The target is a bacterial transcriptional repressor: MDRKKNICLSIDEIKAQLVSANVKPTAQRVAICQFVLCDADHPTADEVKLWADRNFPMMSRATIYNTLNKLVEIGLLKEVKLAHSNKVMYDNNTLHHYHFFDEKTGKLFDIDPKTVKLKANLPEEFSIKQIDVTLHGKKS

The starting binder is a nanobody, numbered sequentially along its chain: DVQLVESGGGLVQPGGSLRLSCAASESIFRGNPMAWYRQGPGEQRELVAVIDVAGGTYYADSVKGRFTISRDNAKNMVYLLMSNLRPEDTAVYYCNRNRRDPWGQGTQVTVSS

Computed backbone of the complex, before any changes:
Amino acid sequence: MDRKKNICLSIDEIKAQLVSANVKPTAQRVAICQFVLCDADHPTADEVKLWADRNFPMMSRATIYNTLNKLVEIGLLKEVKLAHSNKVMYDNNTLHHYHFFDEKTGKLFDIDPKTVKLKANLPEEFSIKQIDVTLHGKKS
Amino acid sequence: DVQLVESGGGLVQPGGSLRLSCAASESIFRGNPMAWYRQGPGEQRELVAVIDVAGGTYYADSVKGRFTISRDNAKNMVYLLMSNLRPEDTAVYYCNRNRRDPWGQGTQVTVSS
């Protein structure tokens, strides 16, 4: 059974999101969106470029970066910046969650916040709105 | 918990107006585009309107000029102001984070003379 399941945005919904961002929904841009939002698992920009070179060989790097930046701006993607690294990965799971970075493979995994127990004892003047956690280790 | 709660539906005559509300958990709402969908009797769920994080909007052609989507980021609320309602607008209306689980129960809108 394919883990992709039936939950990803349709082509028409991708076009709607691009139009909402005042971006013309060209075939190239829709394809980048479909790959990043539906098919890829925490890709870097270079990994998106590699995919694009195989599927749309004349697509410019500018088109790729501009499309990725727009997806982040409108909230369909999030950037994941790793501690002690300048590497940026893209996350299409925008419901709040944590990550595990496998140092052995360089892969990033989504972690349910319920599985991580944290305790914060801050003075009353600090109001926590969100806690972000990235775990670093090795996955067997 | 992660929840979506739609409200504001009802029975209305053609030409009337309704304002739908959607209360979303912060984990669903914060930093995400939100949308309204509708599902008529025996029909597939269709996209009605989108509002992105930057405030950009999209409307399906069938509702453009009659419906207005808005969001209140401080309250984690999404709204759909529906004007000049037609019998074809009769459906269960759902708000959602881009066709992702979870879904709410929806709110019924019935346009009938």

All structures and binding effects described here are computed predictions, not experimental results.

What happens when the binder takes Tyr58Asp, Asn98Met, Arg99Lys and Asp101Met together? Tyr58, in CDR2, rests on target Ala16, Val19 and Ser20. In CDR3, Asn98 touches target Leu9 and hydrogen-bonds to Gln17, Arg99 forms a salt bridge with target Glu13, and Asp101 has no steady partner.

Prediction: The mutant is predicted to bind far more weakly, and the starting design remains the current lead. The complex cannot be modelled reliably. Replacing an aromatic ring with a charge beside a mostly nonpolar patch is a plausible cost, but the four edits cannot be separated.

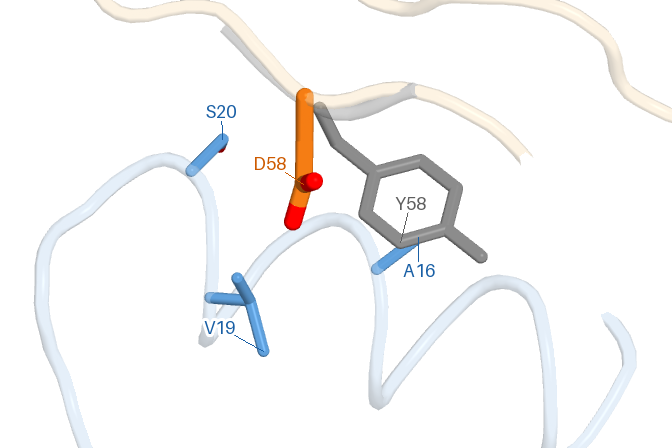
Tyr58Asp laid onto the current lead's pose near target Ala16, Val19 and Ser20, with the old side chain gray, the new one orange and target residues blue. In every panel, a dashed line is a polar contact in that particular model; a bond that most other predictions lack is treated as absent in the text.

How does the binder fare with Asn32Thr, Pro33Tyr, Asp52Tyr and Arg97Met? In CDR1, Asn32 hydrogen-bonds to target Thr94, and Pro33 lies against target Gly75 and Leu76. Asp52 in CDR2 hydrogen-bonds to target Ser20 and touches Ile74, while Arg97 in CDR3 hydrogen-bonds to target Thr94 and touches Leu95.

Prediction: Predicted affinity decreases sharply, and no dependable binding arrangement emerges. Two large rings may not fit where small side chains sat, though the other edits could also contribute.

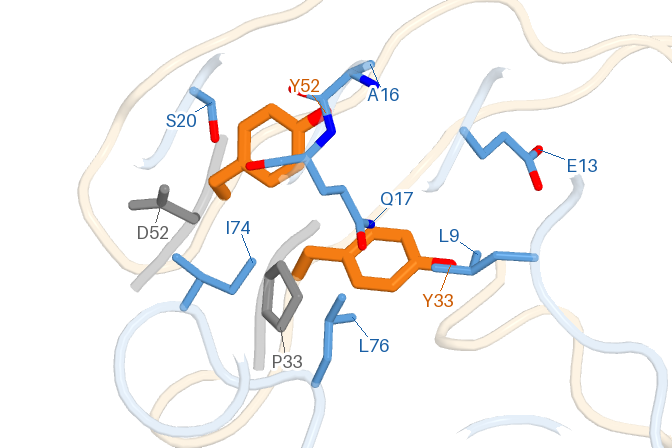
Asp52Tyr and Pro33Tyr, with target residues including Gln17, Ser20, Ile74 and Leu76.

What does Gly31Asn do alone? This CDR1 glycine only grazes target Gly75.

Prediction: Predicted binding is essentially unchanged. Asn31 makes the same marginal contact, so its amide probably finds no useful partner.

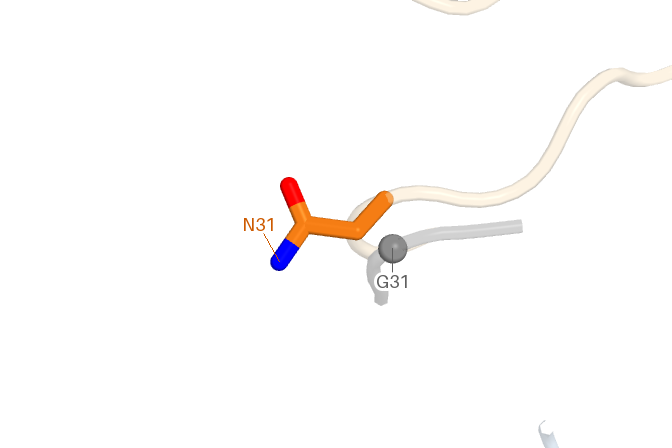
Gly31Asn, with no target residue near enough to draw.

What about Val53Ile, which enlarges a CDR2 side chain that sits against target Ile74?

Prediction: Affinity is expected to stay about the same, and the edit is not kept. Ile53 reaches target Glu73 and Gly75 as well as Ile74, and binder Asp1 gains a salt bridge to target Lys114. These added contacts bring no clear benefit.

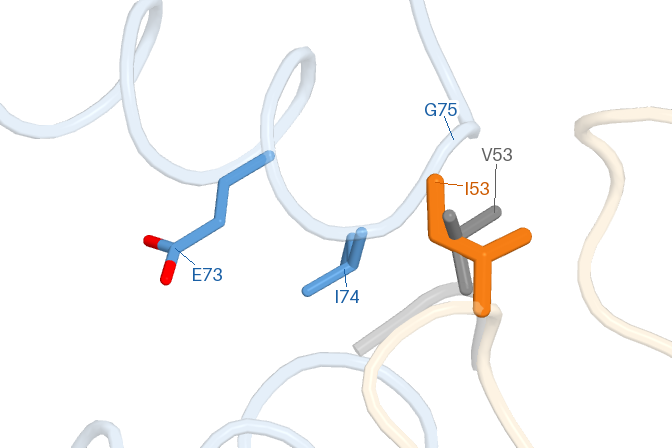
Val53Ile beside target Glu73, Ile74 and Gly75.

Does Ile28Val matter? The CDR1 isoleucine just brushes target Leu95.

Prediction: The predicted effect is neutral. Val28 still brushes that leucine, and binder Asn98 picks up contact with target Leu76. The lost methyl group was probably contributing little.

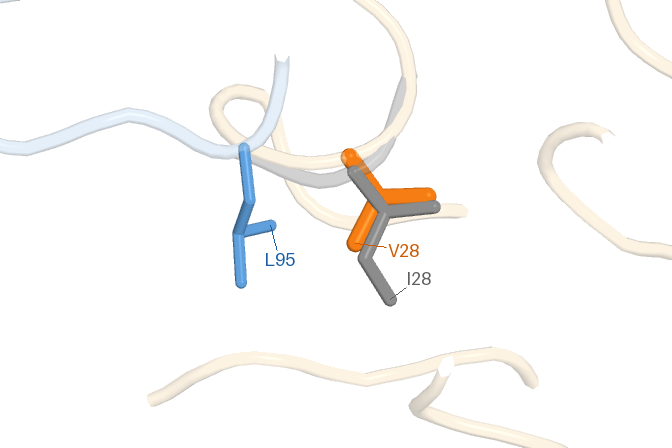
Ile28Val near target Leu95.

What follows from Asp52Asn? The binder's aspartate hydrogen-bonds to target Ser20 and lies against Ile74.

Prediction: This mutant is predicted to bind far more tightly and becomes the current lead. Asn52 keeps both contacts and adds a hydrogen bond to the backbone of target Ser20, while binder Pro33 gains contact with target Gln17. Asparagine is about the size of aspartate, but its amide can donate a hydrogen bond to a backbone carbonyl, which a carboxylate cannot. It probably also costs less to bury beside a nonpolar isoleucine.

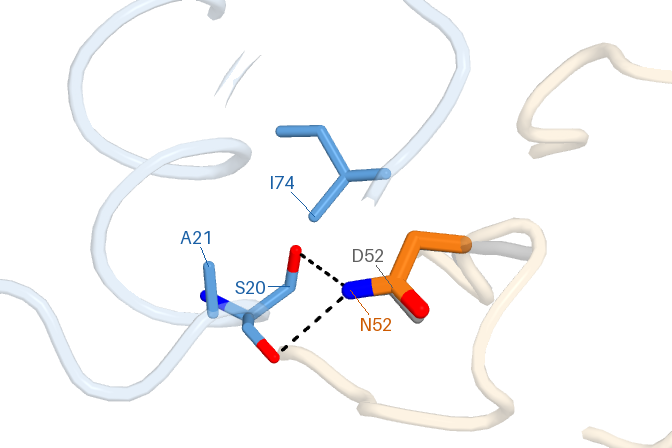
Asp52Asn with target Ser20, Ala21 and Ile74.

With Asn52 carried forward, what does Thr57Gln do? This CDR2 threonine lightly touches target Val19 and Ser20.

Prediction: Predicted affinity hardly moves. The longer Gln57 makes the same faint contacts, suggesting a position on the rim of the interface.

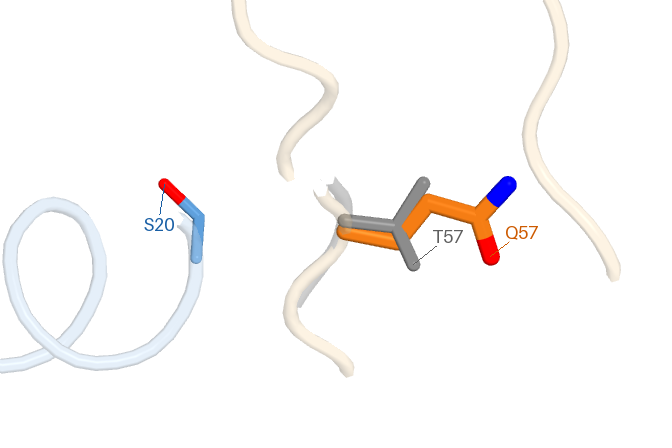
Thr57Gln near target Ser20.

How do Val50Thr, Thr57Ser, Tyr58Leu and Arg100Val act together? In CDR2, Val50 skims target Ala16, Gln17 and Ser20, Thr57 skims target Val19 and Ser20, and Tyr58 now rests on target Ala16 and Val19. Arg100 in CDR3 leans on target Ile7.

Prediction: The combination is predicted to impair binding severely, leaving no trustworthy model of its contacts. Both mutants that replace Tyr58 fare badly, which hints that its broad ring suits the target helix, but neither isolates that edit.

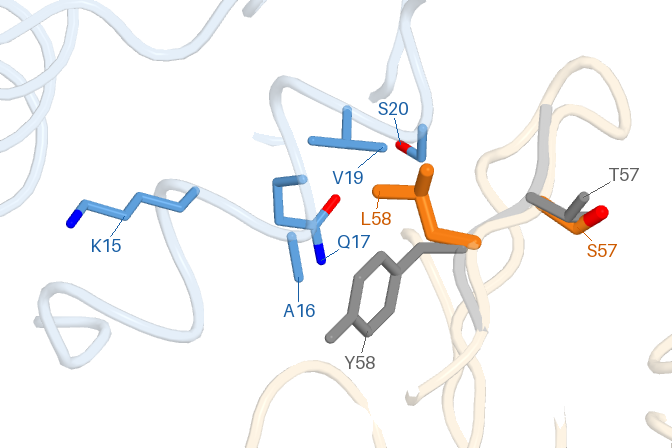
Tyr58Leu and Thr57Ser laid onto the current lead's pose, near target residues including Ala16, Val19 and Ser20.

What is the effect of Gly56Thr, at a CDR2 glycine that only just reaches target Ser20?

Prediction: This single edit is expected to reduce affinity greatly, and the binder can no longer be placed with confidence. So slight a contact does not explain the loss. Glycine may allow a backbone turn that threonine resists, or there may be no room for a side chain.

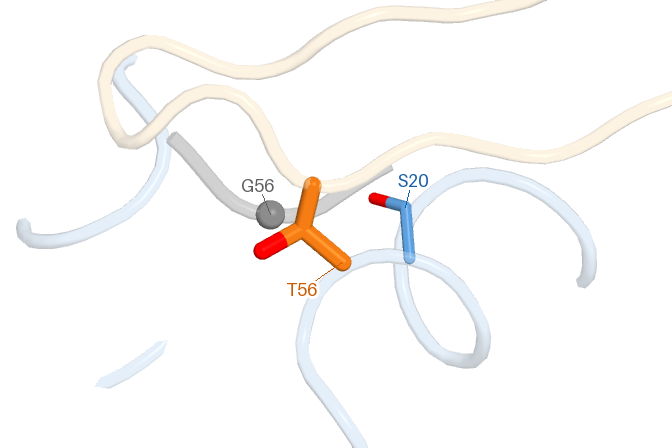
Gly56Thr near target Ser20.

What if the binder takes Arg30Tyr, Gly31Thr, Val50Gln and Arg97Pro? Arg30 in CDR1 hydrogen-bonds to target Gln130, and Arg97 engages target Thr94 and Leu95. Gly31 grazes target Gly75, as Val50 does target Ala16, Gln17 and Ser20.

Prediction: The predicted effect is strongly negative. Gln50 gains a hydrogen bond to target Gln17, but Tyr30 and Thr31 make only glancing contacts and Pro97 has no steady one. Binder Arg99 and Arg100 gain contact with target Ile7 and Leu95, respectively, while framework Tyr37 loses its hydrogen bond to target Glu13, Pro33 leaves target Gln17, and Tyr58 leaves target Val19. Such scattered changes suggest that the whole binder shifts, possibly because proline reshapes CDR3.

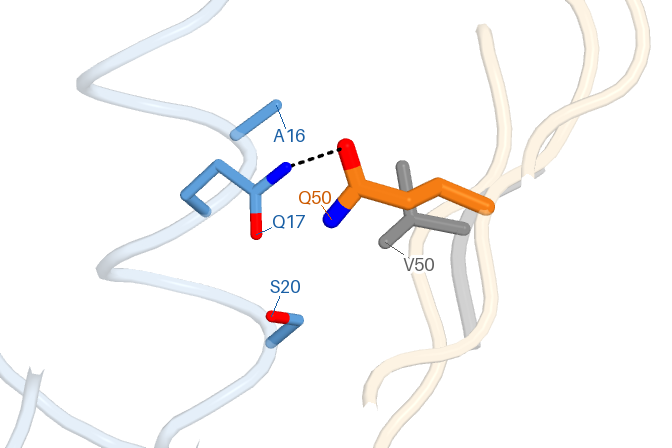
Val50Gln with target Ala16, Gln17 and Ser20.

Where do Ile28Phe, Gly31Asn, Asn52Asp and Ala54Lys lead? Binder Ile28, Gly31 and Ala54 (in CDR2) lightly touch target Leu95, Gly75 and Glu73, respectively. Asn52 hydrogen-bonds to the side chain and backbone of target Ser20 and lies against Ile74.

Prediction: The mutant is predicted to bind much more weakly. Lys54 forms a salt bridge with target Glu73, and Phe28 and Asn31 stay marginal. However, Asp52 makes no hydrogen bond to target Ser20, and binder Asn98 loses its bond to target Gln17. Undoing Asp52Asn is the likeliest cause, given that edit's effect alone.

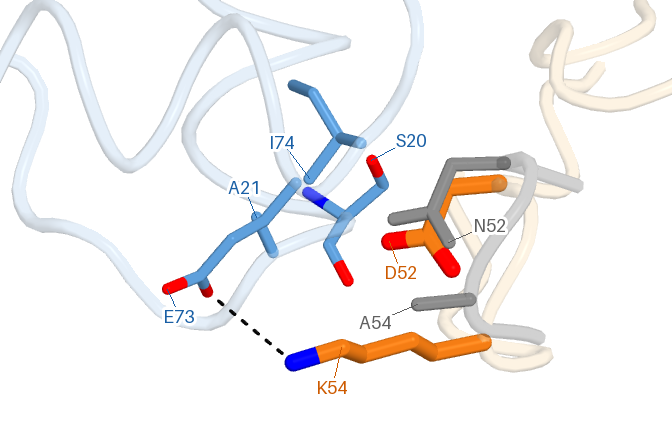
Asn52Asp and Ala54Lys with target Ser20, Ala21, Glu73 and Ile74.

What comes of Gly31Ser, Asn32Leu, Gly56Arg and Asn98Tyr? The two binder glycines graze target Gly75 and Ser20, respectively. Asn32 hydrogen-bonds to target Thr94, and Asn98 bonds to target Gln17 while touching Leu9.

Prediction: Predicted affinity decreases steeply, and the contacts are too uncertain to read. Losing Gly56 is a reasonable suspect, since threonine alone was so costly there, although removing the two amides may add to the damage.

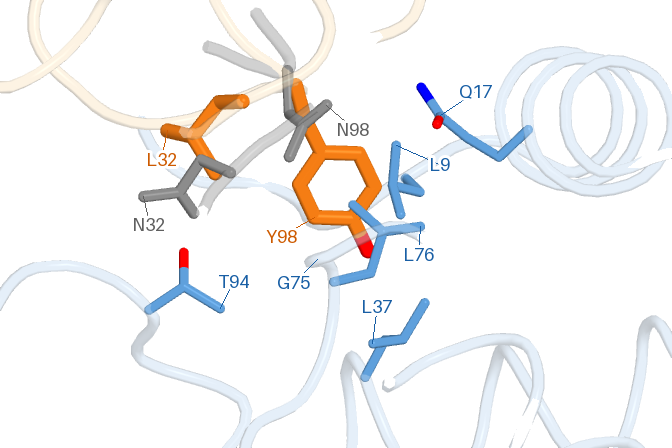
Asn98Tyr and Asn32Leu, with target residues including Leu9, Gln17, Leu76 and Thr94.

How does the binder respond to Pro33Ser, Ala54Asn, Gly56Thr and Arg97Leu? Pro33 nestles against target Gln17, Gly75 and Leu76, and Arg97 engages target Thr94 and Leu95. Ala54 and Gly56 just reach target Glu73 and Ser20, respectively.

Prediction: These edits are predicted to impair binding greatly, with no reliable structure for the complex. Gly56Thr could account for that by itself, so little can be concluded about the other three.

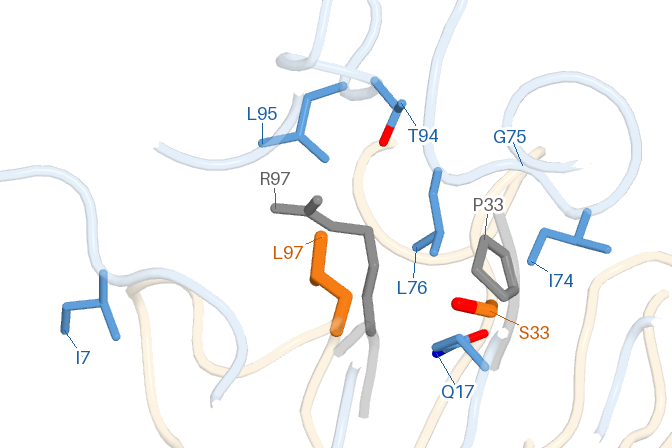
Pro33Ser and Arg97Leu, with target residues including Gln17, Gly75, Leu76, Thr94 and Leu95.

What about Ile28Tyr, Arg30Gln, Asn32Thr and Asn98Trp? Binder Ile28 brushes target Leu95. Binder Arg30, Asn32 and Asn98 hydrogen-bond to target Gln130, Thr94 and Gln17, respectively, and Asn98 also touches target Leu9.

Prediction: Binding is predicted to stay roughly level, so the current lead stands. Those hydrogen bonds disappear, but Tyr28 settles against target Leu95 and Trp98 against target Leu9 and Leu76. Aromatic contact with these leucines may offset the lost polar interactions.

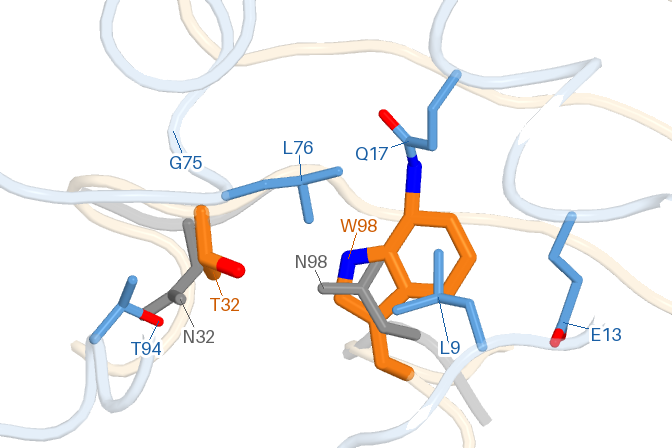
Asn98Trp and Asn32Thr, with target residues including Leu9, Gln17, Leu76 and Thr94.

How does Ile28Val behave now that the binder carries Asn52? Ile28 still sits at the edge of target Leu95.

Prediction: No real change in affinity is expected. Val28 keeps the same faint contact, again suggesting that this isoleucine contributes little.

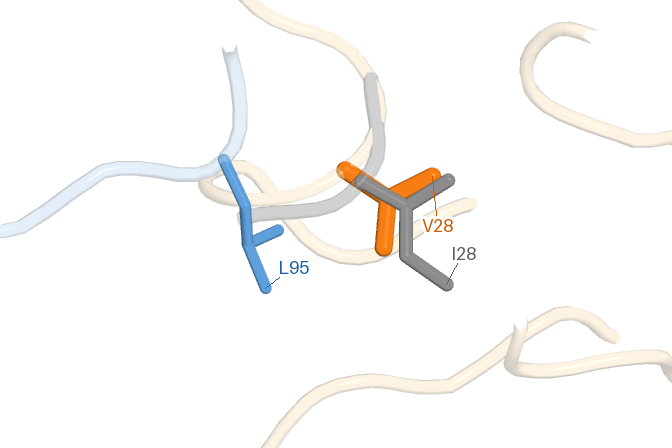
Ile28Val beside target Leu95.

And Val53Ile alongside Asn52? In the current lead, Val53 lies against target Ile74, and their backbones share a hydrogen bond.

Prediction: The predicted effect is negligible, and valine stays. Ile53 spreads across target Glu73, Ile74 and Gly75, but the backbone bond is no longer seen, so gain and loss may cancel.

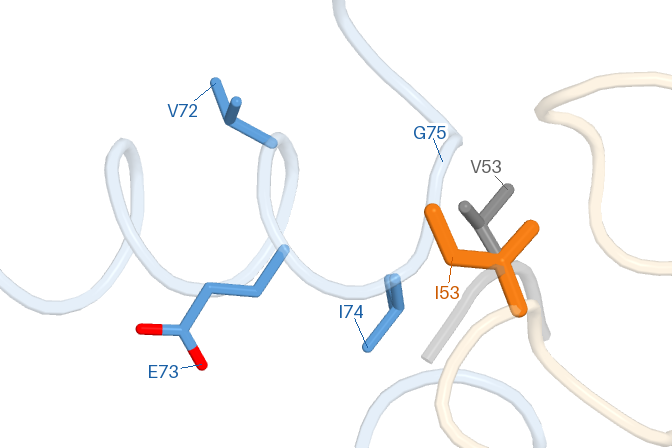
Val53Ile with target Val72, Glu73, Ile74 and Gly75.

What does Gly31Asn do in the Asn52 binder, where the glycine still grazes target Gly75?

Prediction: The mutant is predicted to bind about as tightly as the current lead. Asn31 comes no closer to a firm contact, which fits a side chain left mostly in solvent.

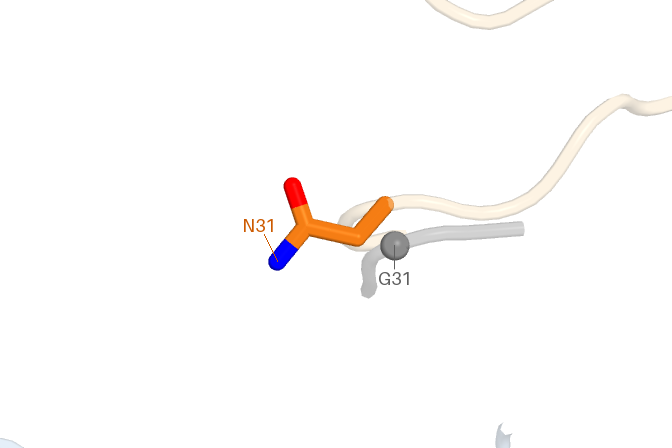
Gly31Asn, with no target residue within drawing distance.

What results from Phe29Ser, Arg30Ser, Val53Ile and Asp101Gly? Phe29 in CDR1 and Asp101 in CDR3 have no lasting contact with the target. Arg30 hydrogen-bonds to target Gln130, and Val53 meets target Ile74 through packing and a backbone hydrogen bond.

Prediction: The combination is expected to enhance affinity, and all four edits enter the current lead. Ile53 covers target Glu73, Ile74 and Gly75 while keeping the backbone bond, and binder Tyr37 gains packing against target Glu13. Ser29, Ser30 and Gly101 of the binder make no steady contacts. Val53Ile alone was neutral, so the other edits may help the loops settle, but no single edit can be credited.

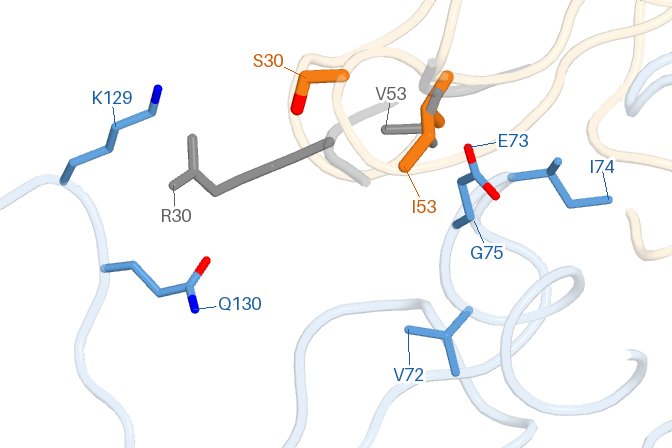
Val53Ile and Arg30Ser, with target residues including Glu73, Ile74, Gly75, Lys129 and Gln130.

This mutant is the best design overall and is predicted to bind far more tightly than the starting nanobody, with a confidently modelled interface. It carries Phe29Ser, Arg30Ser, Asp52Asn, Val53Ile and Asp101Gly.

Its sequence is: DVQLVESGGGLVQPGGSLRLSCAASESISSGNPMAWYRQGPGEQRELVAVINIAGGTYYADSVKGRFTISRDNAKNMVYLLMSNLRPEDTAVYYCNRNRRGPWGQGTQVTVSS

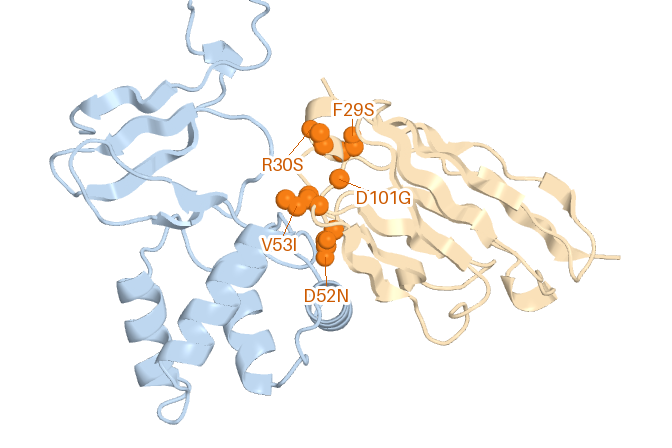
The whole final complex, with the target pale blue, the binder pale orange and side chains that differ from the start as orange spheres.

Against this target, the predictions most clearly favor a compact, neutral amide at binder position 52, hydrogen-bonding to the side chain and backbone of target Ser20. Nearby they favor a branched nonpolar residue at 53 against target Ile74, glycine at 56, and probably an aromatic ring at 58 over target Ala16 and Val19.

The rest of the modelled interface was never tested one position at a time. Binder Pro33 fits against target Gln17, Gly75 and Leu76, and the polar binder residues Asn32 and Arg97 hydrogen-bond to target Thr94. Binder Tyr37, Leu47 and the positively charged Arg99 surround target Glu13, while Arg100 bonds to the backbone of target Asn92. Binder Asn98 meets target Leu9 and Gln17, though one combination tolerates tryptophan there along with threonine at 32.

The predictions argue against aspartate at binder position 52 and against replacing Gly56, however little it touches. Every mutant that replaces Pro33, Tyr58 or Arg97 also fares badly, always in company with other edits. Binder positions 28, 30, 31 and 57 appear more forgiving, and an added contact is no guarantee of better predicted binding.